Side-chain preferences of a helical minibinder for head decoration protein

An exposed phenylalanine projects from a strand of the head decoration protein of Eubacteriales, offering an aromatic surface amid aliphatic, polar and charged neighbours. A 65-residue minibinder lays two helices across this site. Every structure and every effect on binding described here is computed, and none is measured.

Target sequence: MNFTRTTYDNDMEILYSNANLVTFSGTVLAANVTEADEHGKKYVASGSLIDKDGNVVKQTGATGSETLSSTPASILYKTVDVTNGDEACSLIVEGYLRADRVLDGFSDKVVAAIKTALPNIKFI

Starting binder: APEDQQLKIFEEMMQKQKKIAKKMKKGGNKASQPLYLKILRGLTADQAAFARWRRRLRRRRRRRD

Predicted starting complex, target first:
């Protein structure tokens, strides 16, 4: 059986468990993706940190001076296709998420900031 | 209190979603109709969910205090 080449199978893997999962609807901005992929598509991936304005929150700064580009308010539950503009999304505000899937690539200082900003999410 | 900050953030986000929906309705643009309906459906579901979440967060605060 062929799956699509998107991250659909991996979207279900950011949850450590589905206990106490709380999500709200939001809008993900297409402006988060400046360049389309090799297939002409623009995606915002499941597990992305999303601020109060629909922007993806990224680590910025040089090694040893890393910060967050803005304050995360939620985590994107499902990958969203924004190729054709801003799109509706599901935002996690409480639950049990896999640290290795969501926090991979952030420095320890930035991870501490993420956990402070998202007090109702446990990273396991 | 961190719980109050999170509740305020999501109240503001729900208001932004309402403004987006109002703008789409006034524009009358059929091309935006699928997103408009998704936003309305989400706002309807969110009202009860937000009330439950607020109650849960306030209960946690009382137990902690």
């Amino acid at each position: 059986m062929n799956f699509t080449r998107t991250t659909y199978d991996n979207d279900m893997e950011i949850l450590y468990s589905n206990a106490n999962l709380v999500t709200f609807s939001g809008t993900v901005l297409a402006a988060n993706v400046t360049e389309a992929d090799e297939h002409g598509k623009k995606y915002v991936a499941s597990g992305s940190l999303i601020d109060k304005d629909g922007n993806v929150v990224k680590q910025t700064g040089a090694t040893g001076s890393e910060t967050l580009s803005s304050t995360p308010a939620s985590i994107l539950y499902k990958t969203v296709d924004v190729t054709n503009g801003d799109e509706a999304c599901s935002l996690i505000v409480e639950g049990y998420l896999r640290a290795d899937r969501v926090l991979d690539g952030f420095s320890d200082k930035v991870v501490a900031a993420i956990k402070t900003a998202l007090p109702n999410i446990k990273f396991i | 209190a961190p719980e109050d900050q999170q509740l305020k953030i999501f109240e503001e986000m729900m208001q932004k979603q309402k403004k987006i929906a109002k703008k789409m309705k006034k524009g009358g643009n059929k091309a935006s109709q699928p997103l408009y309906l998704k936003i309305l459906r989400g706002l309807t579901a969110d009202q009860a969910a937000f009330a439950r979440w607020r109650r849960r967060l306030r209960r946690r605060r009382r137990r902690r205090d």

That phenylalanine, target F24, is initially surrounded by binder F10 from helix 1 and by D46, F50 and W53 from helix 2. Each round mutates the incumbent, meaning the best design so far, and is judged against it.

Round 1. F50I replaces a ring in binder helix 2 that rests against target F24 with a branched aliphatic side chain. The prediction is that this weakens binding, and the starting design stays. I50 still touches F24, but binder W53 loses its packing against target F24 and V93. Disturbance of this aromatic cluster probably outweighs the new contacts made by binder E12 and Q17.

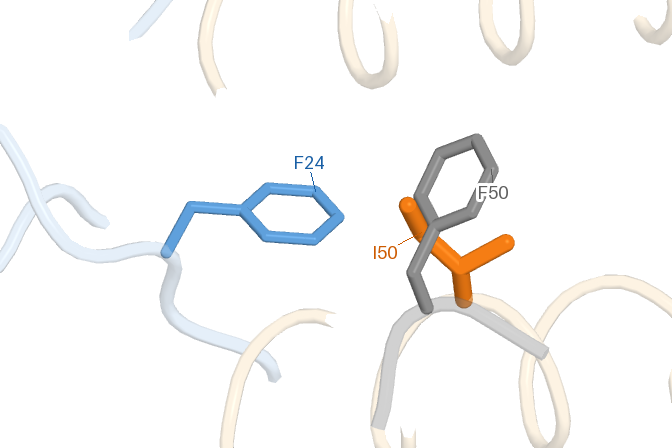
F50I beside target F24, with the old side chain in gray, the new one in orange and the target in blue. These views use one predicted model apiece and draw its polar contacts as dashes; the description keeps to bonds found in a majority of the models.

Round 2. A49Q lengthens a helix 2 residue that only grazes target F24. The mutation is expected to leave affinity essentially intact and is not retained. Q49 packs more fully against F24, which suggests that extra contact from this position is worth little.

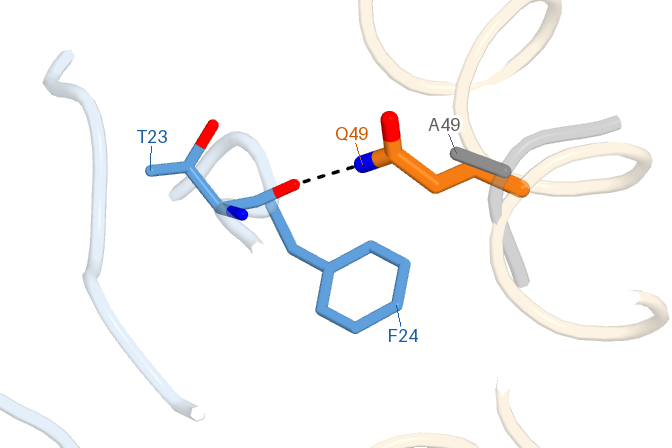
A49Q with target T23 and F24.

Round 3. F10S, G42S and D46H are made together. Binder F10 lies against target F24, A73 and V93, G42 skims target S25, and D46 touches F24 while hydrogen bonding to the backbone and side chain of S25. The model reports impaired binding, and the set is discarded. The variant cannot be placed reliably on the target. Loss of hydrophobic packing and loss of the aspartate's hydrogen bonds are both plausible causes, but they cannot be separated.

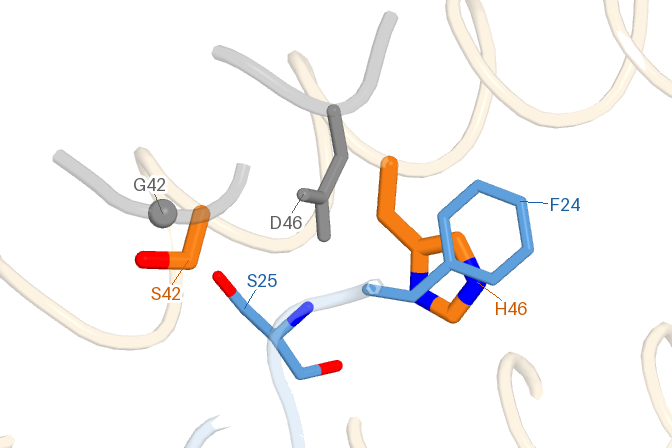
D46H and G42S with target F24 and S25.

Round 4. Q6E puts a charge on a helix 1 residue that hydrogen bonds to the backbone of target A117 and touches P119. If tested, it should come out behind the incumbent, so glutamine stays. E6 keeps the P119 contact but loses the hydrogen bond, presumably because a carboxylate, unlike an amide, cannot donate to a backbone carbonyl.

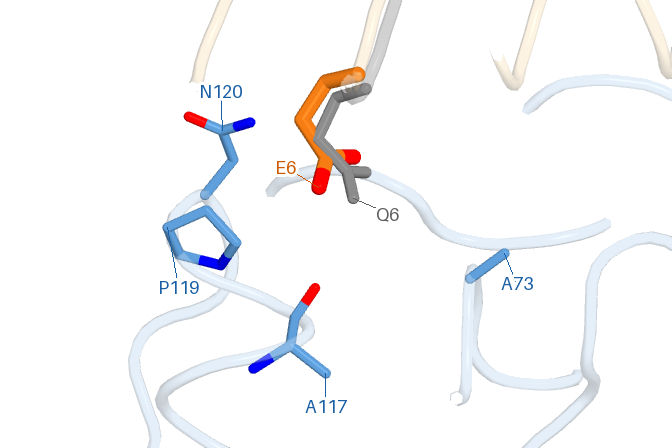
Q6E with target A73, A117, P119 and N120.

Round 5. R56H alters a helix 2 arginine that forms a salt bridge with target E94. Once it is made, the modelled interaction is about as strong as before, and the incumbent stands. H56 hydrogen bonds to E94, which may compensate, particularly as binder R60 still supplies a positive partner.

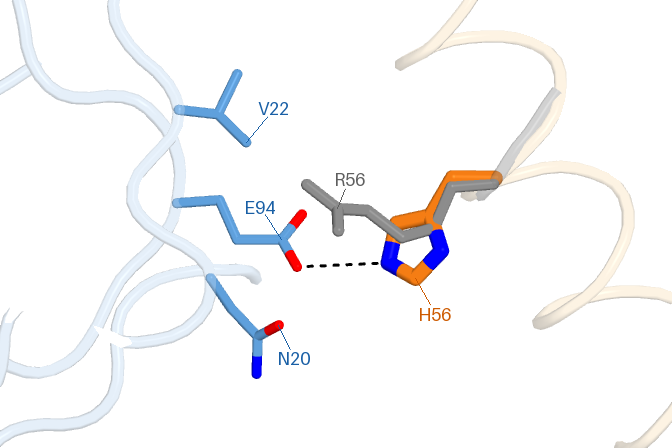
R56H with target N20, V22 and E94.

Round 6. K16T in helix 1 is paired with A31R in helix 2. Binder K16 forms a salt bridge with target D53 and a hydrogen bond to the backbone of K52, whose positive charge lies close to its own, while A31 has no stable contact. Predicted affinity stands above that of the incumbent, and both mutations are carried forward. Neither new residue engages the target steadily at this stage, although binder L35 gains contact with target D86. Relief of repulsion between the lysines is a possible explanation, but neither mutation is tested alone.

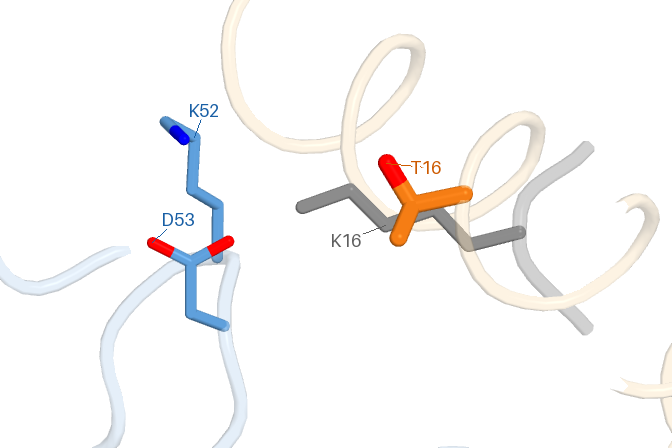
K16T with target K52 and D53.

Round 7. F10V shrinks a helix 1 residue that now packs against target F24, L91 and V93. The expectation is that it strengthens binding, and the variant becomes the incumbent. V10 retains F24 and V93 while giving up L91, and binder W53 reaches target N120. A smaller hydrophobic group may let the helices settle more comfortably on the strands.

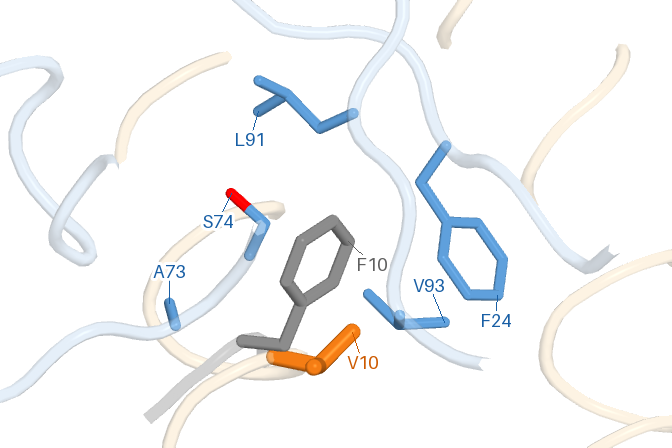
F10V with target F24, A73, S74, L91 and V93.

Round 8. M13F places a ring where a helix 1 methionine touches target K52 and L91. It is expected to lower affinity sharply and is dropped. F13 keeps those neighbours and adds F24, but binder D46 loses its hydrogen bond to the side chain of target S25. The rigid ring may displace the binder enough to spoil the polar fit of the other helix.

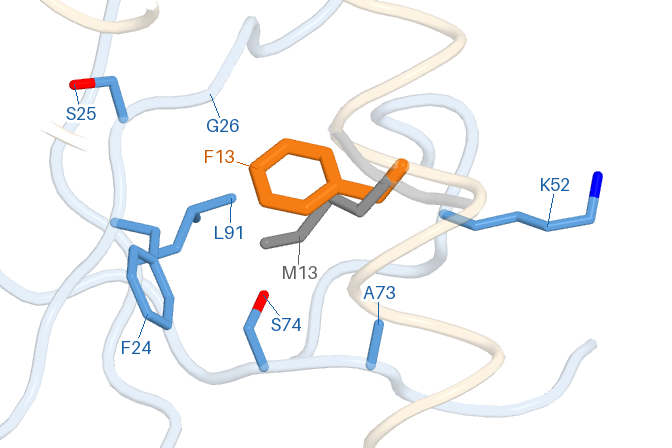
M13F with nearby target residues, including F24, S25, K52 and L91.

Round 9. E12W, Q17M and D46L make three polar binder positions hydrophobic. E12 touches target K52, Q17 lies on G26 and hydrogen bonds to T27, and D46 lies on F24 and hydrogen bonds to S25. The model returns severely impaired binding, leaving the incumbent in place. No dependable binding geometry emerges. Removing the hydrogen bonds to the target strand is a likely cause, though the bulky tryptophan could also contribute.

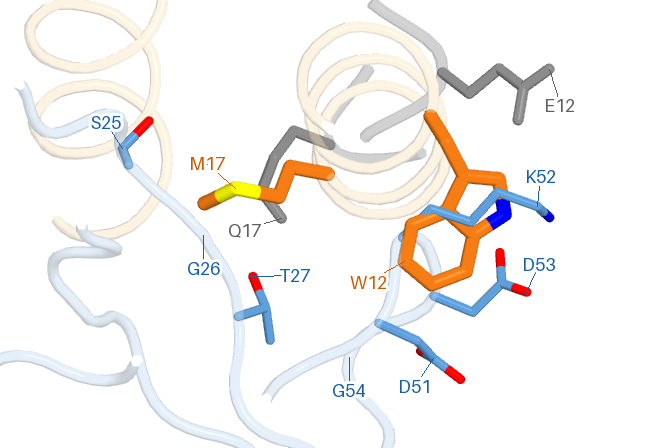
Q17M and E12W, laid onto the earlier design's pose, with target residues including G26, T27, K52 and D53.

Round 10. W53Y changes a helix 2 aromatic that contacts target V22, F24, V93 and N120 and hydrogen bonds to E94. If tested, it should finish far ahead of the incumbent, and it is adopted. Y53 gives up N120, keeps the other contacts and also packs against E94. On helix 1, binder M13, M14 and Q17 gain contact with target V93, F24 and S25 respectively, while M13 leaves K52 and binder P2 and Q6 leave P119. The smaller ring seems to allow closer seating on the strands while still providing a hydrogen bond donor.

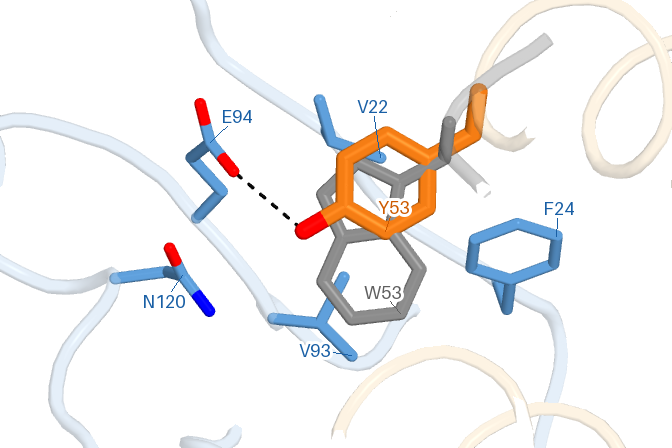
W53Y with target V22, F24, V93, E94 and N120.

Round 11. Q47K adds a positive charge at a helix 2 position with no lasting target contact. With this mutation made, the predicted interaction is roughly preserved, and the incumbent is unchanged. K47 likewise finds no partner, which probably explains the indifference.

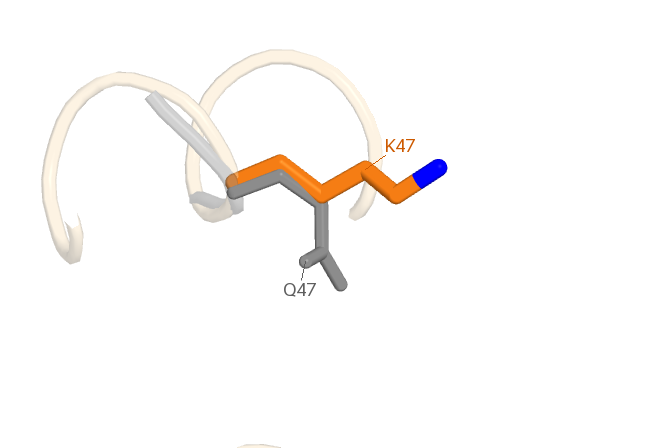
Q47K, with no target residue near enough to be drawn.

Round 12. Q5K makes the same substitution early in helix 1, where the glutamine does not engage the target consistently. Computed affinity stands about level with that of the incumbent, and the mutation is not kept. The lysine also stays free, apparently too distant for its charge to matter.

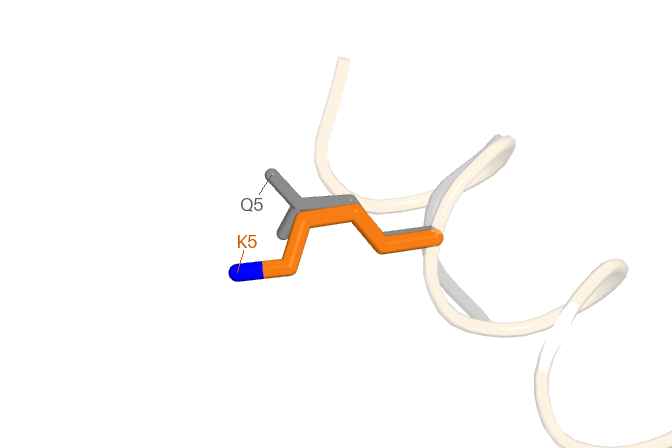
Q5K, with no target residue within drawing distance.

Round 13. A49K lengthens the helix 2 alanine, which by now packs against target F24. The prediction is that binding hardly changes, so alanine remains. K49 keeps that contact and hydrogen bonds to the backbone of target T23, while binder Q6 gains contact with target N120. The cost of ordering a flexible side chain may cancel these gains.

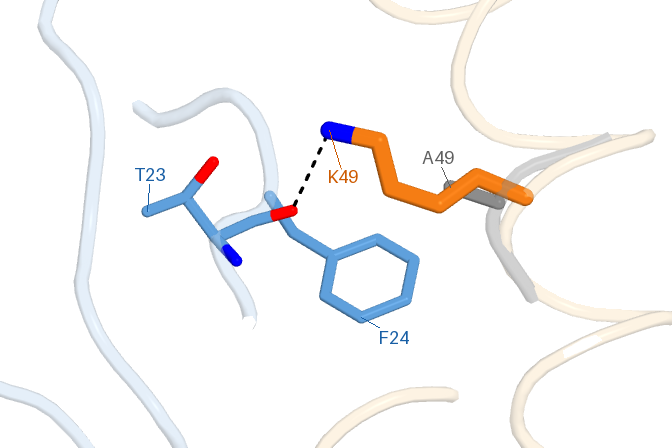
A49K with target T23 and F24.

Round 14. G42R, D46V and R60K all fall in helix 2. Binder G42 brushes target S25, D46 packs against F24 and S25 and hydrogen bonds to the latter, and R60 makes a salt bridge with E94 and a hydrogen bond with N120. The combination is expected to lower affinity greatly and is rejected. R42 hydrogen bonds to S25, but V46 scarcely reaches that serine, and K60 retains only a glancing contact with N120. Binder Q17 also loses its bond to the backbone of target T27. These polar losses probably explain the decline, though no single mutation can be blamed.

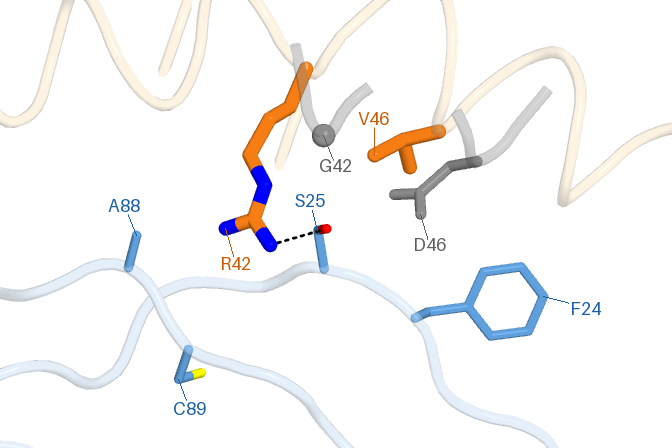
D46V and G42R with target F24, S25, A88 and C89.

Round 15. I9L, P34A and F50Y span both helices. Binder I9 touches target A73, P34 has no persistent contact, and F50 rests on target F24. The model indicates improved binding, and all three are carried forward. L9 and Y50 keep the same partners, and A34 remains off the interface. Binder Q17 gains a hydrogen bond to the backbone of target G26 and binder R31 meets target N84, while V10, E12 and M14 in helix 1 lose some packing. Replacing proline may regularize helix 2, but the contacts do not reveal which mutation helps.

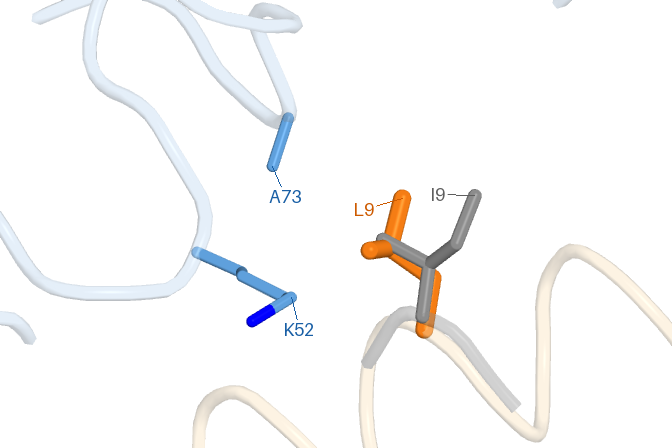
I9L with target K52 and A73.

Round 16. V10M lengthens the helix 1 valine that sits against target F24. If tested, it should fall far behind the incumbent, so valine is retained. M10 still touches F24 and binder M14 regains it, but L35, Y50 and Y53 in helix 2 lose contact with target E87, F24 and V22 respectively. The longer chain may wedge that helix away from the surface.

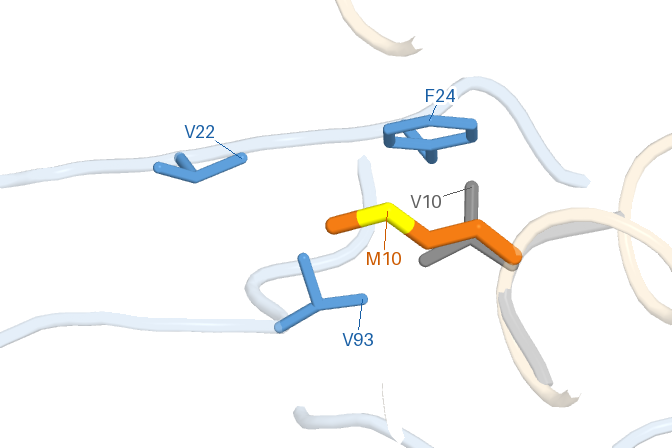
V10M with target V22, F24 and V93.

The best design overall is that of round 15, carrying I9L, F10V, K16T, A31R, P34A, F50Y and W53Y. It is predicted to bind far better than the starting design, and its interface is modelled with confidence.

Final binder: APEDQQLKLVEEMMQTQKKIAKKMKKGGNKRSQALYLKILRGLTADQAAYARYRRRLRRRRRRRD

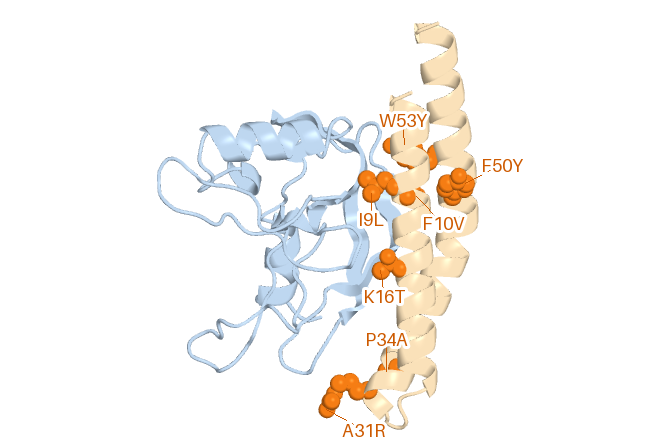
The final complex, with the target in pale blue, the binder in pale orange and side chains that differ from the start as orange spheres.

The predictions favor a closely fitted hydrophobic cluster around target F24, V22, L91 and V93. On the binder, this means a compact valine at position 10 in preference to phenylalanine or methionine, a flexible methionine at 13 in preference to phenylalanine, and above all tyrosine at 53, which combines packing with a hydrogen bond to target E94. Position 50 appears to need an aromatic ring, whereas positions 5, 47 and 49 tolerate the substitutions tried without benefiting.

Around this cluster, the favored designs keep binder Q17 and D46 hydrogen bonded to the target strand from S25 to T27. Every variant lacking D46 fares worse, although each also carries other mutations. The predictions further favor an amide at binder position 6, and the best design retains polar partners for target E94 at 56 and 60, with L35 and K38 against target E87 and A88. A neutral residue at 16, near target K52, may also help. The changes to avoid are added bulk at positions 10 and 13 and the loss of side chains that hydrogen bond to the strand.